Client: The target is the YjbR protein, or possibly one domain of it: MRFPMDHPLTRRVREICLPFPEATEVLAHGRSTFRAGKRQFAIVGAAHDDVGAVEFIPDELERPALLERDDVFVPPYEGAYGWLALRVEPDAGDWVLLAELIDTSYRQVALQRQLRALDGG

The starting nanobody, numbered sequentially rather than by an antibody scheme, is: QVQLVESGGGLVQSGDSLRLSCTASGRTFSVHRMGWYRQAPGKRRELVADIGRAGLINYADSVKGRFTISRDNTKDTVYLQMNSLKPEDTAVYYCNARNVVTGENYWGKGTQVTVSS

The two are predicted to dock like this:
């Protein structure tokens, strides 16, 4: 469950998450977590061996297709609340896909003012 | 199902500007990667620019610095601002909407852009 804040994956996810309106990073249980306010939208954790994973809240309509992927799994604790996780190799990650999944996750927990700021308000 | 309607094409002179618009109807616009492709006579359809749900933009090398793609999720619309147009930009421009997670892929009917000398 512990995952370093200075790991290359964590640094890359921070670059994706912090530009969202009013997003903050909070270290919880040895993992970087990213919040839109009081609610989290991304978590950087361990998957298998040294490979990290990024947890996110999927779009409901995308969930079946995401679960068919070999690099997606249901995380042990957050899975009960509908979260999925994507395994990401720091030097071979699909950063475009990851950024898009995180954007969708943010939109599901963000306040209306945050959504307006994100969409050009 | 997503339907795409392009507008803004036309005949212009070299050096002019045009702005293309593509409005999507149907399901959630904000989760699609929106893009513009073009096809000149006798050539293959090529990417001009696209923009993902998270705002990540790609441009073809031939248009960098001259074209700007943007999206307005509140109007379900993607734009292509085309500045400093050249005769080589003459093509039919197609709007594309793609969900890279589900594999859904939609195309507009295209709009003609003609740049004269």
């Amino acid at each position: 469950m512990r995952f370093p804040m200075d790991h290359p994956l964590t640094r890359r996810v921070r670059e994706i998450c912090l530009p969202f309106p009013e997003a903050t990073e909070v270290l919880a249980h040895g993992r970087s977590t990213f919040r839109a306010g009081k609610r989290q939208f991304a978590i950087v954790g361990a998957a298998h061996d040294d490979v990290g994973a990024v947890e996110f809240i999927p779009d409901e309509l995308e969930r079946p297709a995401l679960l068919e992927r070999d690099d997606v799994f249901v995380p042990p604790y957050e899975g009960a609340y509908g979260w999925l996780a994507l395994r990401v190799e720091p030097d071979a990650g699909d950063w475009v896909l990851l950024a898009e999944l995180i954007d969708t996750s943010y939109r599901q927990v963000a306040l209306q003012r945050q959504l307006r700021a994100l969409d050009g308000g | 199902q997503v339907q795409l309607v392009e507008s803004g094409g036309g005949l212009v002179q070299s050096g002019d500007s045009l702005r293309l618009s593509c409005t999507a109807s149907g399901r959630t616009f904000s989760v699609h990667r929106m893009g513009w492709y073009r096809q000149a006579p006798g050539k293959r359809r090529e990417l001009v620019a696209d923009i993902g749900r998270a705002g990540l933009i790609n441009y073809a090398d031939s248009v960098k610095g001259r074209f700007t793609i943007s999206r307005d999720n509140t109007k379900d619309t993607v734009y292509l601002q085309m500045n400093s147009l050249k005769p080589e930009d003459t093509a039919v421009y197609y709007c594309n909407a793609r969900n890279v997670v589900t594999g859904e892929n939609y195309w507009g009917k295209g709009t003609q852009v003609t740049v004269s000398s």

What is the site like?

Consultant: It is mostly helical, mixing acidic side chains with hydrophobic patches. All structures and binding outcomes here come from computation, not measurement. Each trial modifies the best design so far, the working design, and is compared with it.

Client: What does A54Y/I57T do in CDR2?

Consultant: A54 sits against target A99, E100 and D103, while I57 has no lasting contact. The result is a large predicted loss. The variant cannot be placed reliably; tyrosine may be too bulky for alanine's space, though I57T could contribute.

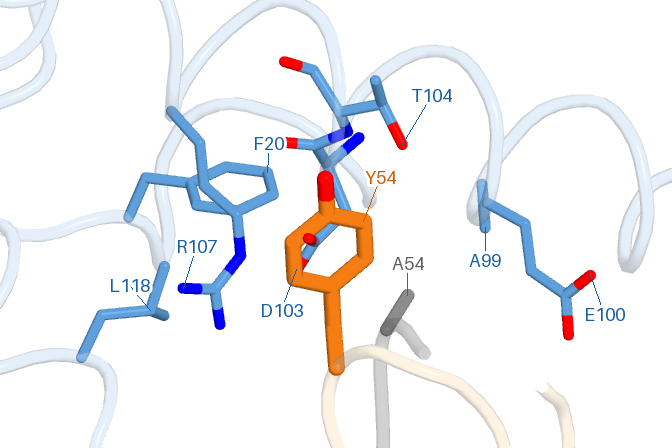
A54Y is overlaid on the earlier pose near target A99, E100 and D103, with the old side chain gray, the new one orange and target residues blue. These views use one predicted model apiece and draw its polar contacts as dashes; a bond that most other predictions lack is treated as absent in the text.

Client: And R27L/R53G/N99V?

Consultant: In CDR1, R27 touches target L61. In CDR2, R53 forms a salt bridge with target E62, touches E100 and hydrogen-bonds to T104. In CDR3, N99 hydrogen-bonds to target E62. This variant is predicted to bind far worse. Its pose is uncertain, but removing two polar partners of E62 is a plausible cause.

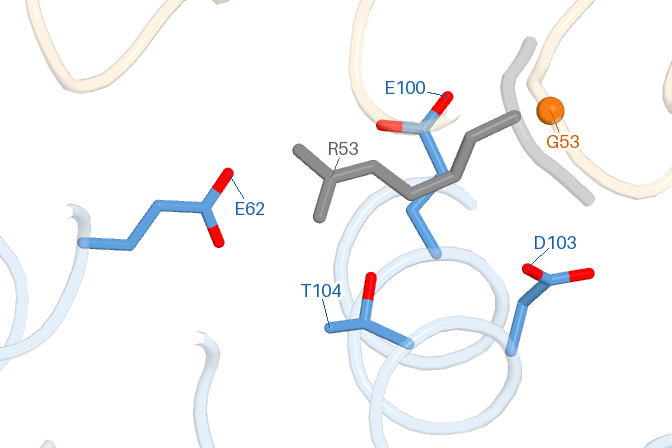
R53G is overlaid on the earlier pose near target E62, E100 and T104.

Client: What about R33Y/G52H/V101M?

Consultant: R33 in CDR1 pairs with the charge of target E100, which G52 in CDR2 grazes. V101 in CDR3 rests on target E62 and L66. These replacements are expected to reduce affinity sharply. No dependable pose emerges; lost charge pairing or crowding could be responsible.

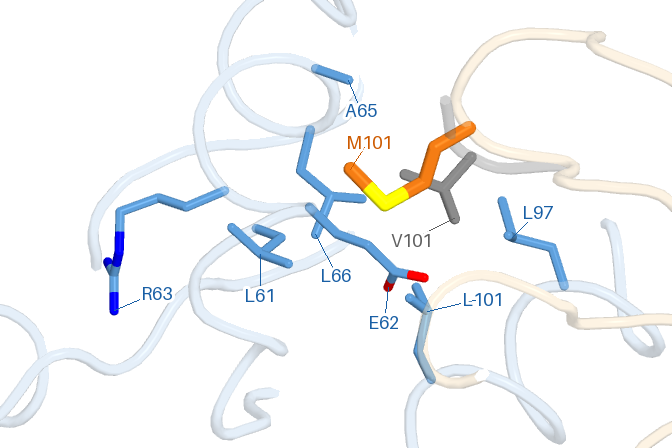
V101M is overlaid on the earlier pose near target E62 and L66.

Client: How does R27K/S30D/V101A fare?

Consultant: R27 meets target L61, S30 in CDR1 has no regular partner, and V101 meets target E62 and L66. A large loss is predicted, with the new contacts unresolved. Aspartate may be repelled by the acidic site, and alanine offers less hydrophobic surface.

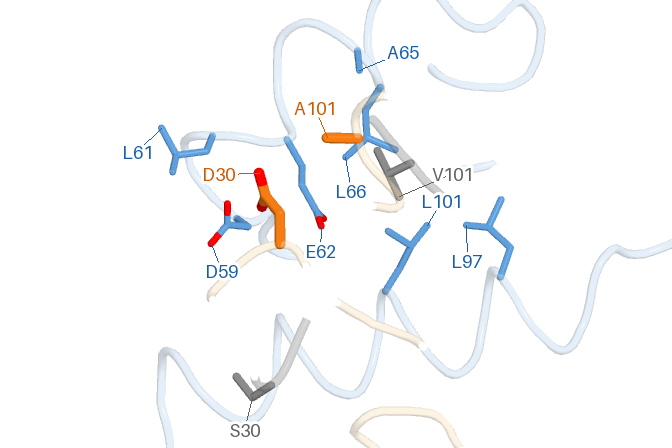
V101A and S30D are overlaid on the earlier pose near target D59, E62 and L66.

Client: And A54E/N99L/T102R?

Consultant: A54 lies against target A99, E100 and D103; N99 bonds to target E62, which T102 in CDR3 also touches. The variant is predicted to bind much worse. Its placement is unclear, but glutamate beside two acids seems unfavorable, and leucine's side chain cannot hydrogen-bond.

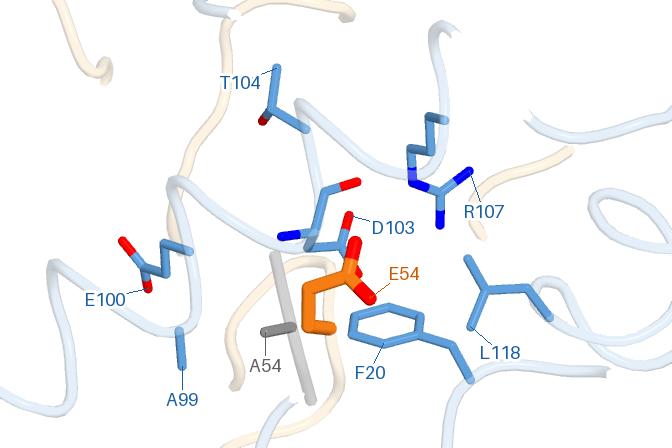
A54E is overlaid on the earlier pose near target E100 and D103.

Client: What of A54L/N99D?

Consultant: These alter the same alanine beside target A99, E100 and D103, and the asparagine bonded to target E62. The predicted loss is again large, without a trustworthy pose. Leucine may crowd the helix, while aspartate would face a like charge.

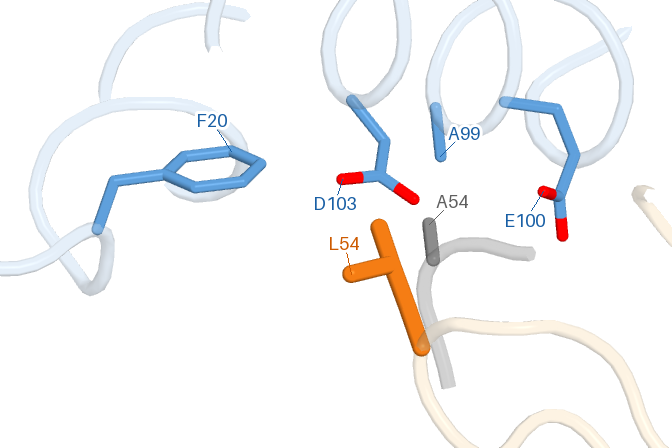
A54L is shown with target F20, A99, E100 and D103.

Client: What happens with N58R/T102K?

Consultant: N58 in CDR2 has no persistent contact, and T102 leans on target E62. This brings a large predicted gain and becomes the working design. K102 still touches E62, while R58 just brushes target V96.

Elsewhere, binder H32 gains a hydrogen bond to target E62 and contact with E100, and binder R33 reaches target V96. Binder R53 gives up its E62 salt bridge and E100 packing, now pairing with target D103, and binder A54 leaves target A99. Added positive charge probably suits the acidic surface, but neither new residue forms a salt bridge, and neither can be credited alone.

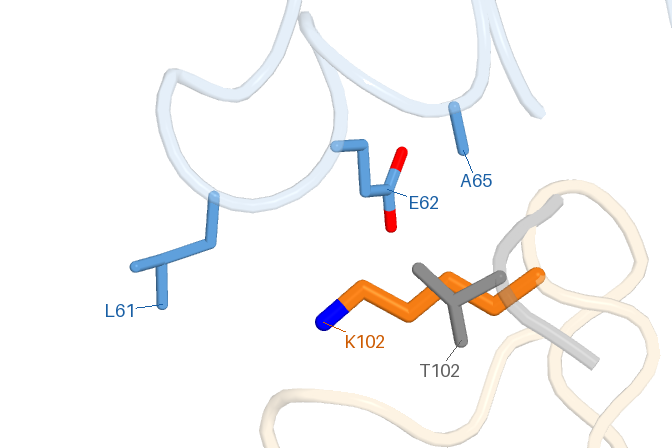
T102K is shown with target L61, E62 and A65.

Client: And I57T/V100I?

Consultant: I57 has no stable partner, while V100 in CDR3 touches target L97 and E100. Predicted affinity is essentially unchanged, so neither replacement is kept. T57 stays unengaged and I100 additionally reaches target V96, but binder R33 loses its packing and salt bridge with target E100. These effects may cancel.

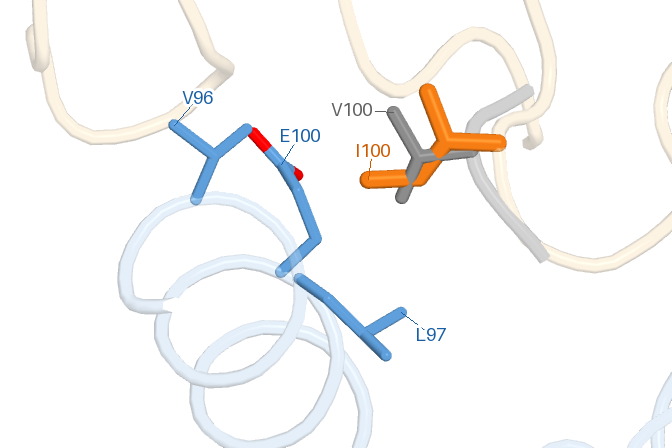
V100I is shown with target V96, L97 and E100.

Client: How about F29V/R53W/V101K?

Consultant: F29 in CDR1 skims target L61, R53 pairs with target D103 close to the like-charged R107, and V101 contacts target E62 and L66. The combination is expected to reduce affinity greatly. With no reliable structure, the lost salt bridge and a charge beside hydrophobic L66 are only suspects.

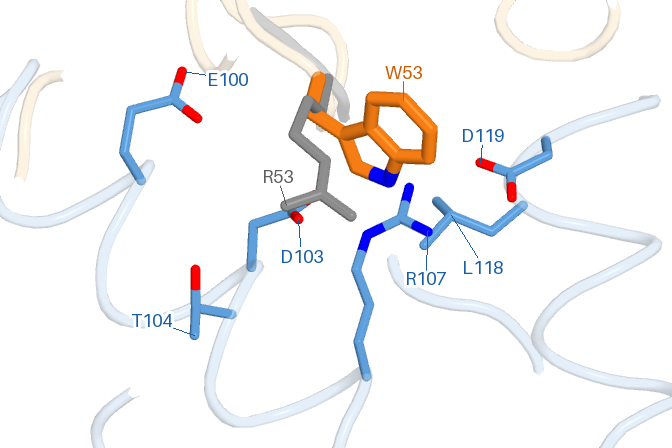
R53W is overlaid on the earlier pose near target D103 and R107.

Client: What does S30R/V100I give?

Consultant: S30 lacks a steady partner, and V100 rests on target L97 and E100. This trial gives a large predicted loss. I100 keeps those contacts and R30 forms a salt bridge with target D59, but the pose shifts. Binder R53 regains its starting contacts with target E62 and E100, and binder V101 reaches target A65. Meanwhile, binder H32 loses its E62 bond, and both H32 and R33 stop packing against target E100. Since V100I was tolerated earlier, S30R is the likelier cause: a new salt bridge may not repay a disturbed interface.

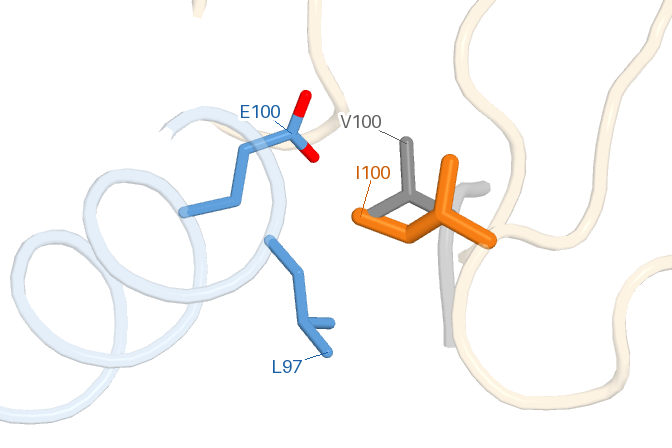
V100I is shown with target L97 and E100.

Client: And T28I/R98Y/V100I?

Consultant: Neither T28 in CDR1 nor R98 in CDR3 consistently touches the target; V100 meets target L97 and E100. Together the replacements are expected to enhance affinity, and all three enter the working design. I100 adds target V96, and binder F29 settles against target D59, T104 and R107. Binder R33 loses packing against target E100, as does binder A54 against target F20.

I28 and Y98 make no lasting contacts, so their role is unexplained. They may help shape the loops, given that V100I brought no predicted gain in its other pairings.

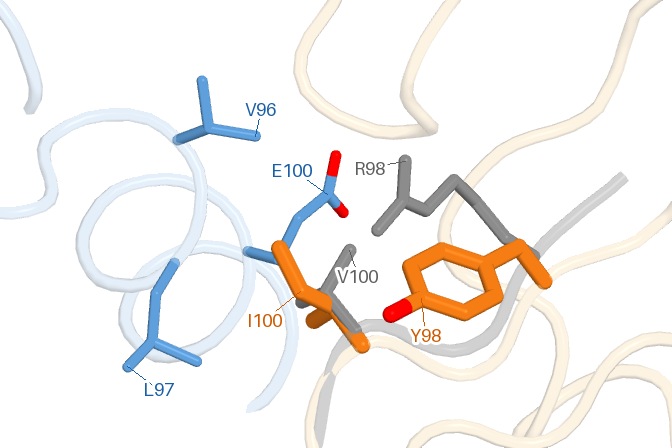
V100I and R98Y are shown with target V96, L97 and E100.

Client: What about R53L/A54L?

Consultant: R53 now forms a salt bridge with target D103, lies against R107, and makes a hydrogen bond to T104 and a backbone one with E100. A54 touches target A99 and D103. The variant is predicted to bind far worse and cannot be positioned with confidence. Leucine presumably cannot sustain arginine's polar network, and position 54 may again lack room.

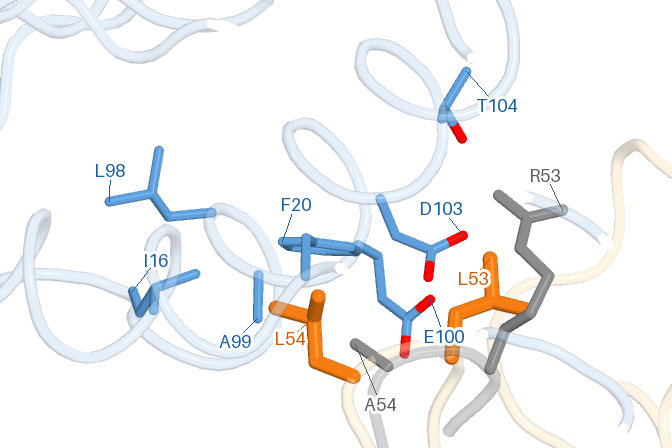
A54L and R53L are overlaid on the earlier pose near target A99, D103 and T104.

Client: And R33K/R53N/L56M?

Consultant: R33 and CDR2's L56 both touch target V96, while R53 holds its network around target D103. A steep loss is predicted, and the pose is uncertain. Asparagine is polar, but perhaps too short and lacking the needed charge; the other replacements could also disturb packing.

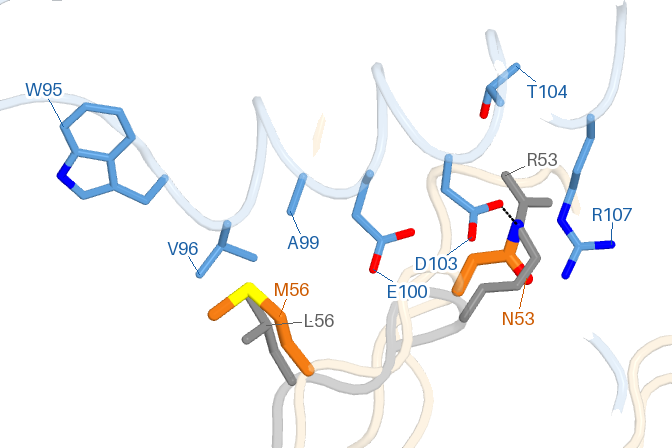
R53N and L56M are shown with target V96, D103 and T104.

Client: How does H32Q/G52R do?

Consultant: H32 in CDR1 bonds to target E62 and rests against E100, which G52 only grazes. The pair is expected to reduce affinity substantially. No clear arrangement emerges. Despite its complementary charge, arginine may not fit where glycine sits, and glutamine may miss histidine's contacts.

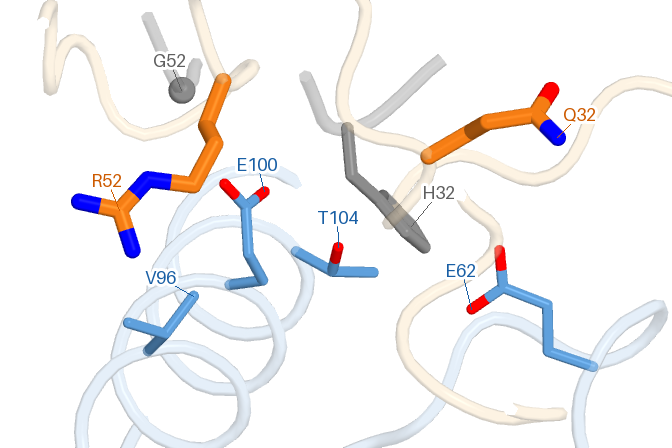
H32Q and G52R are shown with target E62 and E100.

Client: What of F29N/V101H/K102R?

Consultant: F29 contacts target D59, T104 and R107; V101 contacts target E62 and L66; K102 also touches E62. The outcome is a large predicted loss. H101 keeps valine's contacts, adding target L101 and a hydrogen bond to E62. R102 retains E62 and bonds to target L61's backbone. However, N29 disengages, and binder R53 loses its D103 contacts and backbone bond with E100. Those losses seem to outweigh the new bonds.

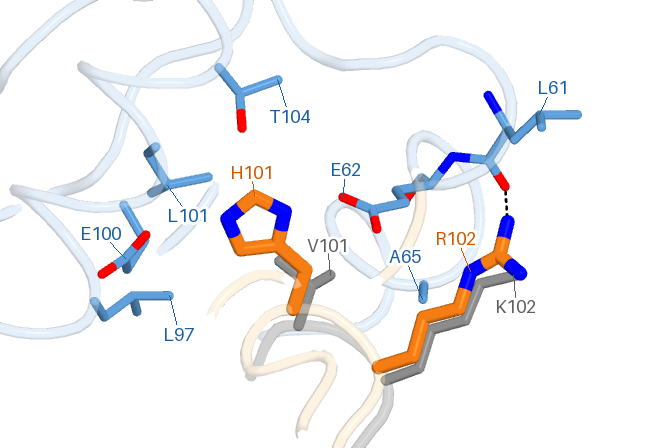
V101H and K102R are shown with target L61, E62 and L101.

Client: And R27S/L56T/N99S?

Consultant: R27 touches target L61, L56 touches target V96, and N99 bonds to target E62. This variant is predicted to bind much worse. Its contacts are unresolved, but the smaller side chains may fall short of their partners.

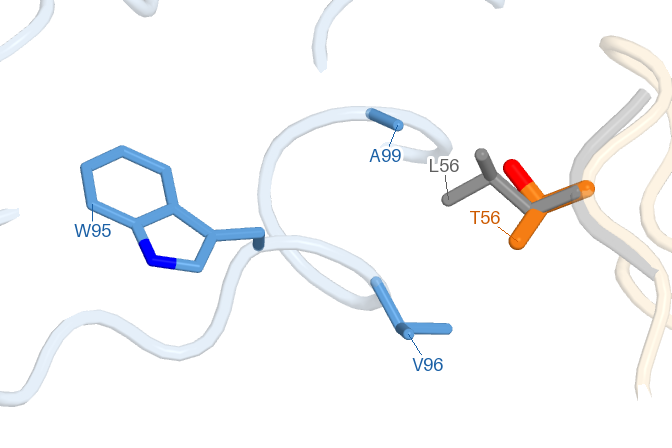
L56T is overlaid on the earlier pose near target W95, V96 and A99.

Client: Which design comes out best overall?

Consultant: The one carrying T28I/N58R/R98Y/V100I/T102K, a large predicted gain over the start, with a confidently modelled interface: QVQLVESGGGLVQSGDSLRLSCTASGRIFSVHRMGWYRQAPGKRRELVADIGRAGLIRYADSVKGRFTISRDNTKDTVYLQMNSLKPEDTAVYYCNAYNIVKGENYWGKGTQVTVSS

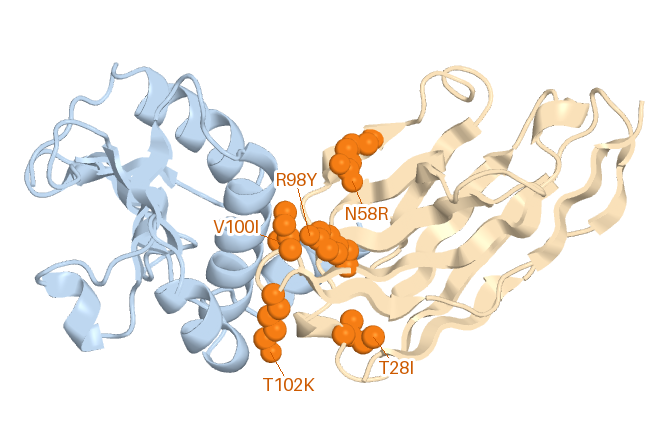
The whole final complex shows the target in pale blue, the binder in pale orange and side chains differing from the start as orange spheres.

Client: So what does this target want from a binder?

Consultant: The predictions favor polar partners for its acids: binder H32 and N99 hydrogen-bonding to target E62, and a long, positive R53 pairing with target D103. Around these they favor hydrophobic packing, with binder L56 and I100 against target V96, V101 against target L66, and aromatic F29 across target D59, T104 and R107. Binder R27 and R33 add packing, framework N73 and T74 meet target D119, and R58 with K102 is favored as a pair.

They argue against bulk at binder positions 52 and 54, new acids facing the site, and trading established contacts for new bonds. Positive charge is not favored everywhere, as the S30R variant suggests. Because every trial combines replacements, these single-position preferences remain inferences.